# Redesigning a nanobody against a pectinesterase inhibitor domain

The target is a pectinesterase inhibitor domain-containing protein from Lamiales.

Target sequence: MAYSNATDTRDYIASKIKSGGGKPETLRGLKKCLGYYEEAVRILAEMLGNLDSETFSGLDKLSVEAEGYPRACEKRFGGRSPITTRNDNLIKLANICYVVALLYEYH

Starting nanobody, numbered sequentially: QVQLQESGGGLVQAGGSLRLSCAASGRTSSIFSMGWYRQAPGKERELVATITSRGKTKYADSVRGRFTIARDNAKNTVYLQMNSLNPEDTAVYYCNALEIDEELLEYYFYWGQGTQVTVSS

In silico complex, binder last:
């Protein structure tokens, strides 16, 4: 779920940049968000492997990092990005992973 | 919504055993995990054991080796087998469920009303 949401958003951003539509300021922000989402995809691949195997150790730290990338993207646009809904969804998914990590990581 | 009903508590002598049950009803297909917490008088509620829908378990250190959590998926019911009970296990035991709603990207905790376990010396 979270991994495919991140890869879909990465591809969406790349498509928007390739089409060249919109203001130069927006395109520059989208290029920054593409970089953020490339990092999010990498982290979520590790998180997905952990969740699939139900290996919860360290998932809290990965979840915090994964949450940071869509937040950084949204901040570039002052909270009004062209992908606000996608950023919010990934933040929510990262928060779900964090809650699961806290539940199962403590001894 | 998920409703949880605990049963199986009671009075038992030290060294004895009890089996708690918790049946879930309502929207049970979204339940990620179920578990047991306990609260002794004047203390904070603490985790006892949890089990995921795929069967991964976690136990508090104080109960490891004595308590076993198990899940019957067909009945949407979890059990806590409590062996070698001692007076420090005396508490109200609460069933808990974590639901993850993938469509809304939300999570919810549900609690039962509790069942009393009293271990006499």
């Amino acid at each position: 779920m979270a991994y495919s949401n991140a890869t879909d958003t990465r591809d969406y951003i790349a498509s928007k940049i390739k089409s060249g539509g919109g203001k130069p300021e927006t395109l520059r922000g989208l290029k920054k968000c593409l970089g953020y989402y490339e990092e999010a995809v990498r982290i979520l691949a590790e998180m997905l492997g952990n969740l699939d195997s139900e290996t919860f150790s360290g998932l809290d730290k990965l979840s915090v990092e994964a949450e940071g990338y869509p937040r950084a993207c949204e901040k570039r646009f002052g909270g009004r990005s062209p992908i606000t809904t996608r950023n919010d969804n990934l933040i929510k998914l990262a928060n779900i992973c964090y809650v699961v990590a806290l539940l199962y990581e403590y001894h | 919504q998920v409703q949880l009903q605990e049963s199986g508590g009671g009075l038992v002598q030290a060294g004895g055993s009890l089996r708690l049950s918790c049946a879930a009803s309502g929207r049970t297909s979204s339940i990620f995990s179920m578990g047991w917490y306990r609260q002794a008088p004047g203390k904070e509620r603490e985790l006892v054991a949890t089990i995921t829908s795929r069967g991964k378990t976690k136990y508090a250190d104080s109960v490891r080796g004595r308590f076993t959590i198990a899940r019957d998926n067909a009945k949407n019911t979890v059990y806590l087998q409590m062996n070698s009970l001692n007076p420090e296990d005396t508490a109200v035991y609460y069933c808990n469920a974590l639901e993850i709603d993938e469509e809304l990207l939300e999570y919810y905790f549900y609690w039962g009303q509790g069942t009393q376990v009293t271990v006499s010396s």

All structures and effects on binding here are computed predictions, not measurements.

## Mutant 1

Q: What happens when we change the binder's Leu98 to Tyr, in CDR3?

A: Binding is predicted to weaken. Leucine only grazes target Val100 and Leu103, and a larger ring may not fit there. The mutant cannot be placed reliably, so the starting nanobody remains the working design.

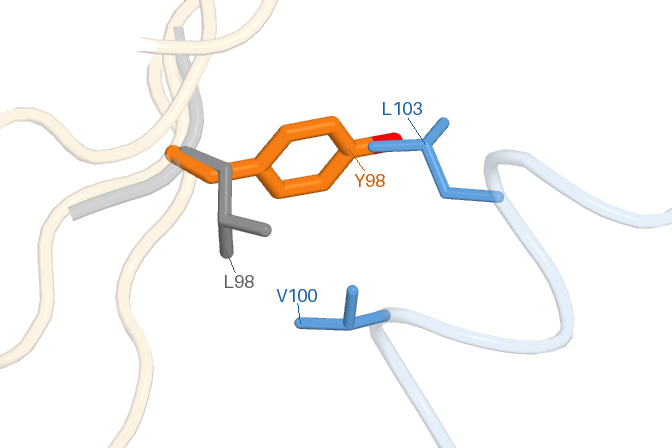
Leu98 to Tyr overlaid on the earlier pose, with the old side chain gray, the new one orange, and target Val100 and Leu103 blue. Dashes in these pictures mark polar contacts in a single prediction; the text counts only contacts that most of the models share.

## Mutant 2

Q: What about Glu106 to Ser together with Phe109 to His, both in CDR3?

A: The calculation disfavors the pair and finds no dependable pose. Glu106 had formed a salt bridge with target Lys92, while Phe109 lay against Val99. Either substitution could be responsible.

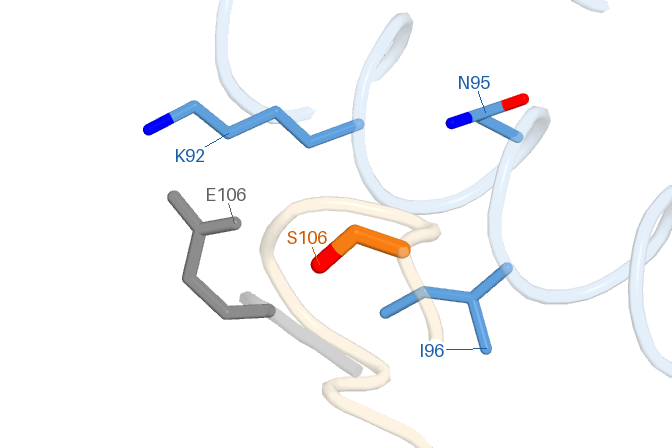
Glu106 to Ser overlaid on the earlier pose, near target Lys92 and Ile96.

## Mutant 3

Q: How does CDR3 respond to Tyr107 to Asp?

A: Computed binding goes down, and the pose becomes uncertain. Tyrosine rests on target Val99, a hydrophobic neighbor that probably suits a short, charged side chain poorly.

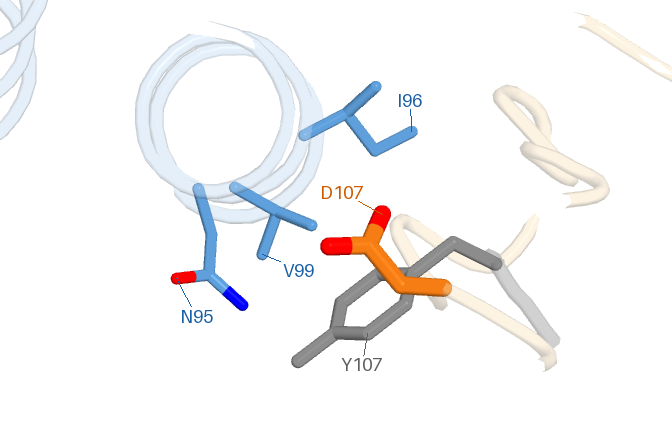
Tyr107 to Asp overlaid on the earlier pose, near target Ile96 and Val99.

## Mutant 4

Q: Moving to CDR2, what does Thr52 to Tyr do?

A: It is expected to reduce affinity. Threonine sits against target Tyr104, where a bulky ring may cause crowding, though there is no reliable pose to confirm this.

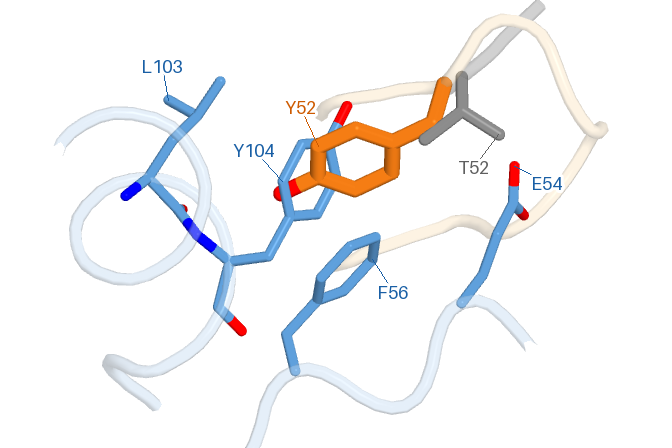
Thr52 to Tyr overlaid on the earlier pose, near target Phe56 and Tyr104.

## Mutant 5

Q: And Glu102 to Leu, in CDR3?

A: Computed binding rises sharply, and this becomes the working design. Glutamate contacted target Met1, whereas leucine meets Ile96. Binder Phe32 also reaches target Leu51, while binder Glu106 loses its salt bridge to Lys92. The hydrophobic gains apparently outweigh that loss.

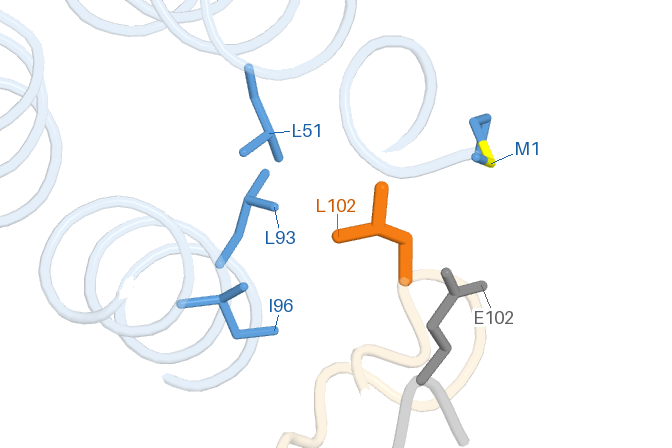
Glu102 to Leu, with target Met1, Leu51, Leu93 and Ile96.

## Mutant 6

Q: What would you expect from Arg54 to Phe, in CDR2?

A: By the model, this mutant is far less likely to bind, and its placement is unclear. Arginine forms a salt bridge with target Asp52, hydrogen-bonds to its backbone and leans on Glu54. Phenylalanine can supply neither polar interaction, which probably explains the drop.

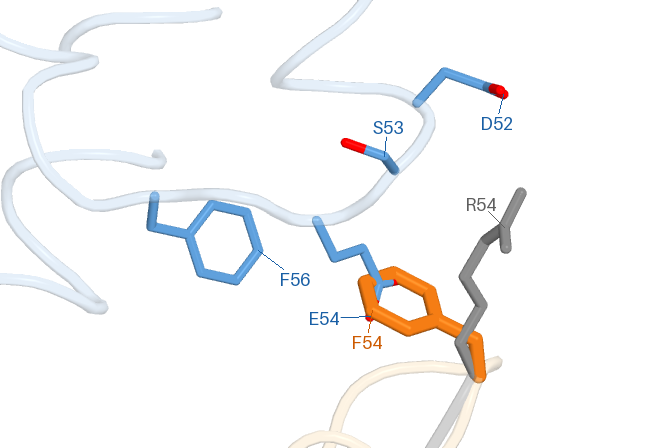
Arg54 to Phe overlaid on the earlier pose, near target Asp52 and Glu54.

## Mutant 7

Q: How does Phe109 to Trp fare in CDR3?

A: Predicted affinity is about unchanged. The larger ring keeps target Val99 and reaches Leu103, but the extra contact brings no clear benefit. The working design keeps phenylalanine.

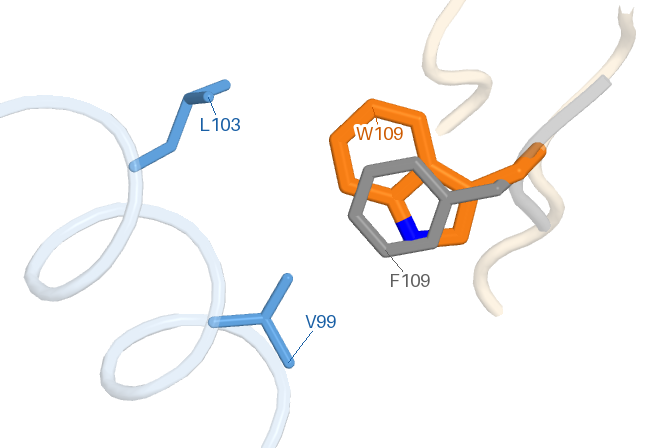
Phe109 to Trp, with target Val99 and Leu103.

## Mutant 8

Q: What follows from Leu105 to Ser, in CDR3?

A: Computed binding stays about level, so leucine remains. Serine retains contact with target Lys92 and Leu93 but not Asn89. Binder Leu102 shifts from target Ile96 to Leu51, and binder Phe32 and Arg54 add contacts with target Glu54, perhaps compensating.

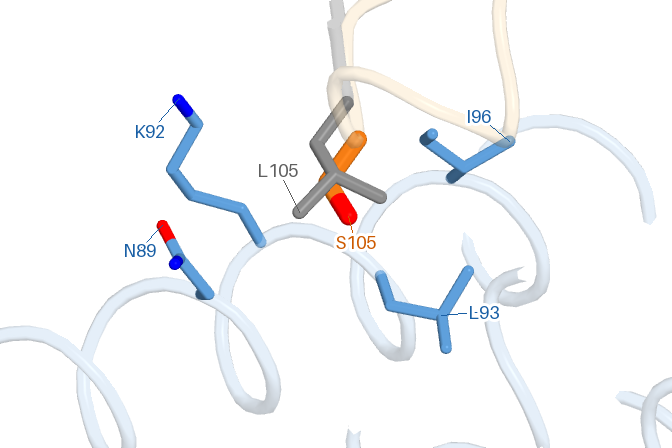
Leu105 to Ser, with target Asn89, Lys92 and Leu93.

## Mutant 9

Q: What if we combine Leu98 to Val with Asp101 to Glu, in CDR3?

A: Together they are predicted to weaken binding. Position 98 trades glancing contacts with target Val100 and Leu103 for one with Tyr104, and position 101 loses its light touch on Ile96. Binder Thr50 loses a hydrogen bond to Tyr104, while Thr52 and Ile100 lose packing against target Tyr104 and Ile96, respectively. Neither substitution can be blamed alone.

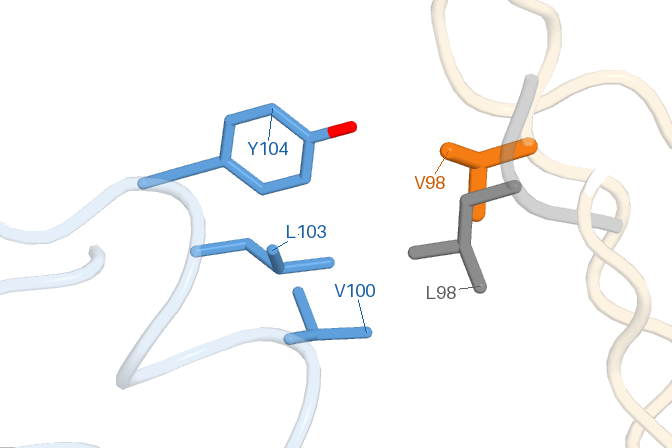
Leu98 to Val, with target Val100, Leu103 and Tyr104.

## Mutant 10

Q: How about Tyr107 to Arg with Phe109 to Leu, in CDR3?

A: The calculation strongly disfavors them, giving no trustworthy pose. Both original rings cover target Val99, and Tyr107 also meets Ile96. Removing the rings while adding a charge plausibly spoils this hydrophobic patch.

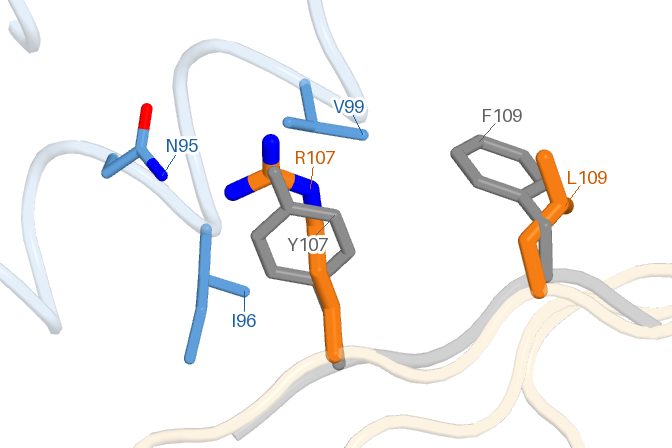
Tyr107 to Arg and Phe109 to Leu overlaid on the earlier pose, near target Ile96 and Val99.

## Mutant 11

Q: What does Leu105 to Pro do to CDR3?

A: It is expected to enhance affinity, and joins the working design. Like leucine, proline contacts target Asn89, Lys92 and Leu93. The gains lie elsewhere: binder Leu102 adds target Leu51 and Leu93, and binder Lys58 meets target Glu105. Proline's restricted backbone may hold the loop in a helpful shape.

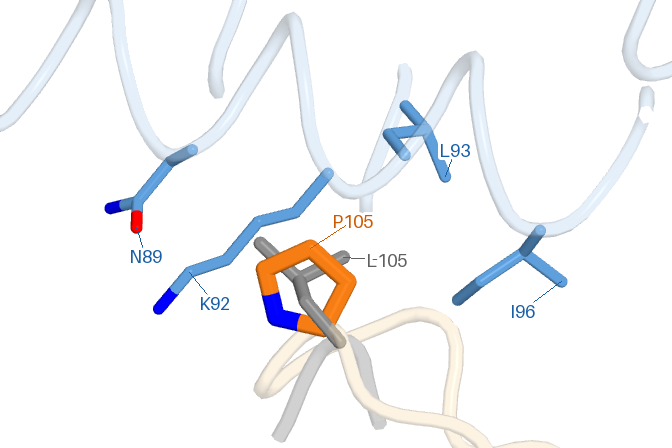
Leu105 to Pro, with target Asn89, Lys92 and Leu93.

## Mutant 12

Q: What happens with Ile51 to Val in CDR2 plus Phe109 to Trp in CDR3?

A: Binding is predicted to strengthen, and both carry forward. Ile51 only brushed target Tyr104, whereas Val51 makes a backbone hydrogen bond to it. Trp109 spans target Val99 and Leu103, while binder Lys58 leaves target Glu105. Tryptophan alone was neutral in an earlier background and valine is untested alone, so the credit belongs to the pair.

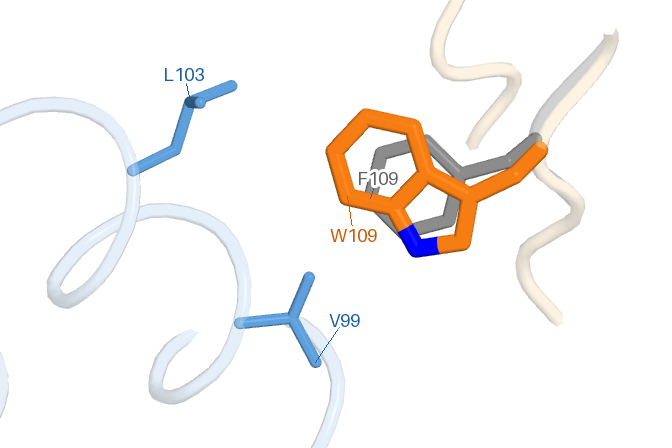
Phe109 to Trp, with target Val99 and Leu103.

## Mutant 13

Q: Where does Leu98 to Trp, in CDR3, take us?

A: Computed binding falls steeply. Leucine now rests on target Val99, and tryptophan adds Val100 and Leu103. Yet despite other new contacts, binder Ser33 loses its packing on target Tyr104, Val51 its hydrogen bond there, and Thr50 its contact with target Leu103. As with tyrosine, bulk here seems disruptive.

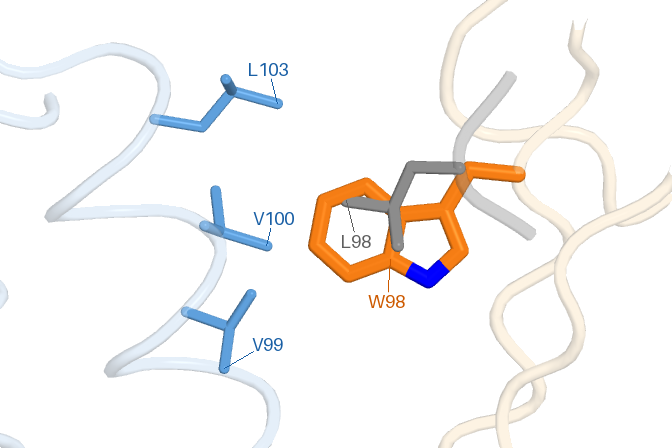
Leu98 to Trp, with target Val99, Val100 and Leu103.

## Mutant 14

Q: And Pro105 to Asn, in CDR3?

A: This is expected to reduce affinity greatly. Asparagine keeps target Leu93 but loses Asn89 and Lys92, and binder Leu102 comes away from target Leu51, Leu93 and Ile96. Since serine was tolerated earlier, altered loop shape is a likelier cause than polarity alone.

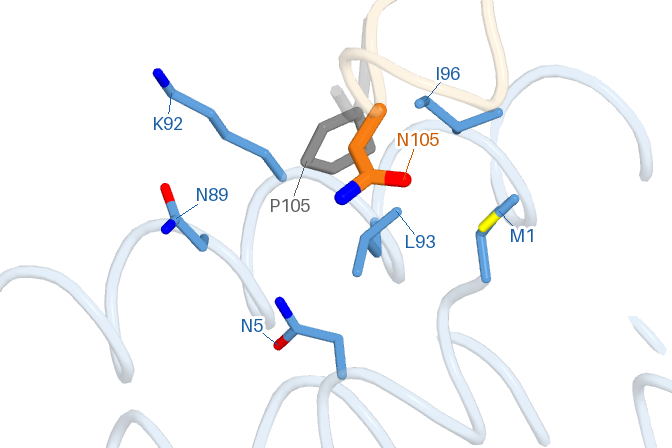
Pro105 to Asn, with target Asn89, Lys92, Leu93 and Ile96.

## Mutant 15

Q: What comes of Thr52 to Leu in CDR2 with Glu103 to Met in CDR3?

A: The pair is much less likely to bind, by the model. Leucine keeps threonine's packing on target Glu54, Phe56 and Tyr104, but not its hydrogen bonds to Glu54 and Tyr104. Methionine still touches target Met1 but loses glutamate's hydrogen bonds to the Met1 and Ala2 backbone. Binder Ser33 and Thr50 also lose contacts around Tyr104, suggesting a disturbed network.

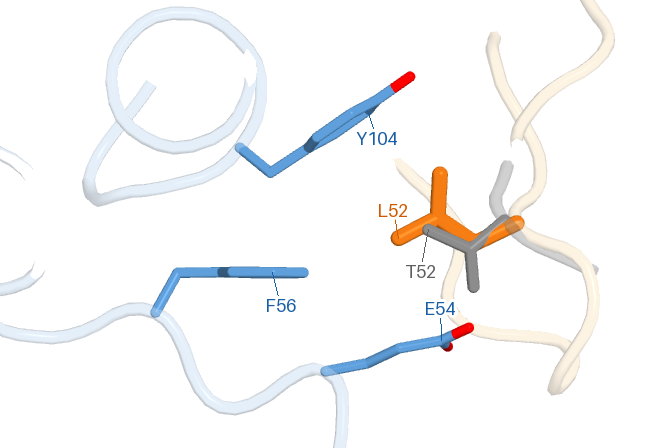
Thr52 to Leu, with target Glu54, Phe56 and Tyr104.

## Mutant 16

Q: What does Glu103 to His do, in CDR3?

A: Predicted binding hardly moves, so glutamate stays. Histidine keeps the packing on target Met1 without the backbone hydrogen bonds, while binder Thr57 and Lys58 gain contacts with target Tyr106. Those hydrogen bonds seem replaceable, hinting that position 52 mattered more in the previous mutant.

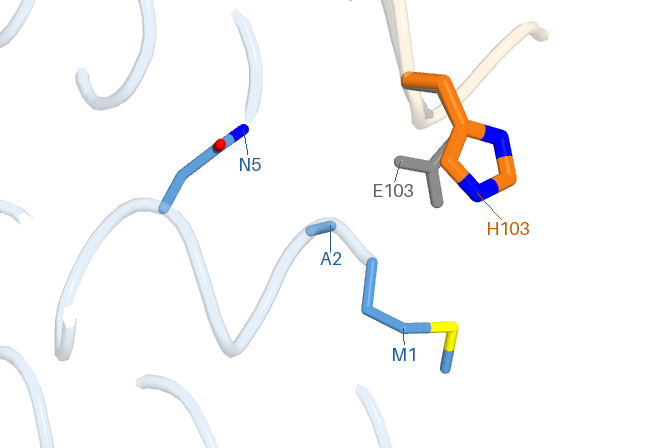
Glu103 to His, with target Met1, Ala2 and Asn5.

## What this target wants

The best design is mutant 12, carrying Ile51 to Val, Glu102 to Leu, Leu105 to Pro and Phe109 to Trp. Its interface is confidently modelled, and it is predicted to bind far better than the start.

Final sequence: QVQLQESGGGLVQAGGSLRLSCAASGRTSSIFSMGWYRQAPGKERELVATVTSRGKTKYADSVRGRFTIARDNAKNTVYLQMNSLNPEDTAVYYCNALEIDLELPEYYWYWGQGTQVTVSS

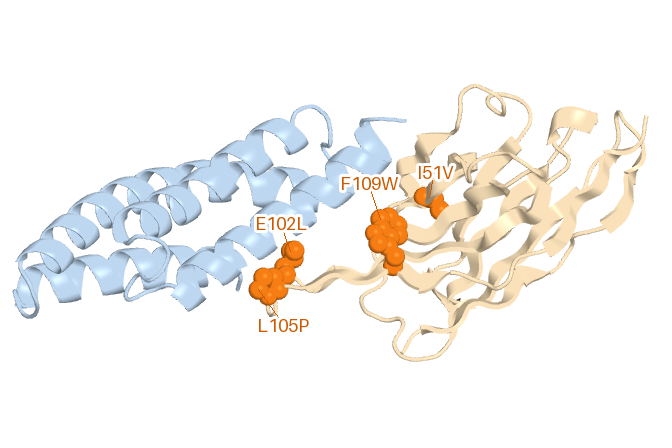
The final complex, with the target pale blue, the binder pale orange and the substituted side chains as orange spheres.

The predictions favor a hydrophobic CDR3 against the target helix bearing Leu93, Ile96, Val99 and Leu103. In the binder, that means leucine at 102, proline at 105, aromatic rings at 107 and 109, and a medium-sized leucine at 98.

They also favor a polar grip nearby, with binder Ser33, Thr50, Val51 and Thr52 hydrogen-bonding to target Tyr104, and binder Arg54 pairing with target Asp52. They disfavor large rings at 52 and 98, charge at 102 or 107, asparagine at 105, and phenylalanine in place of Arg54.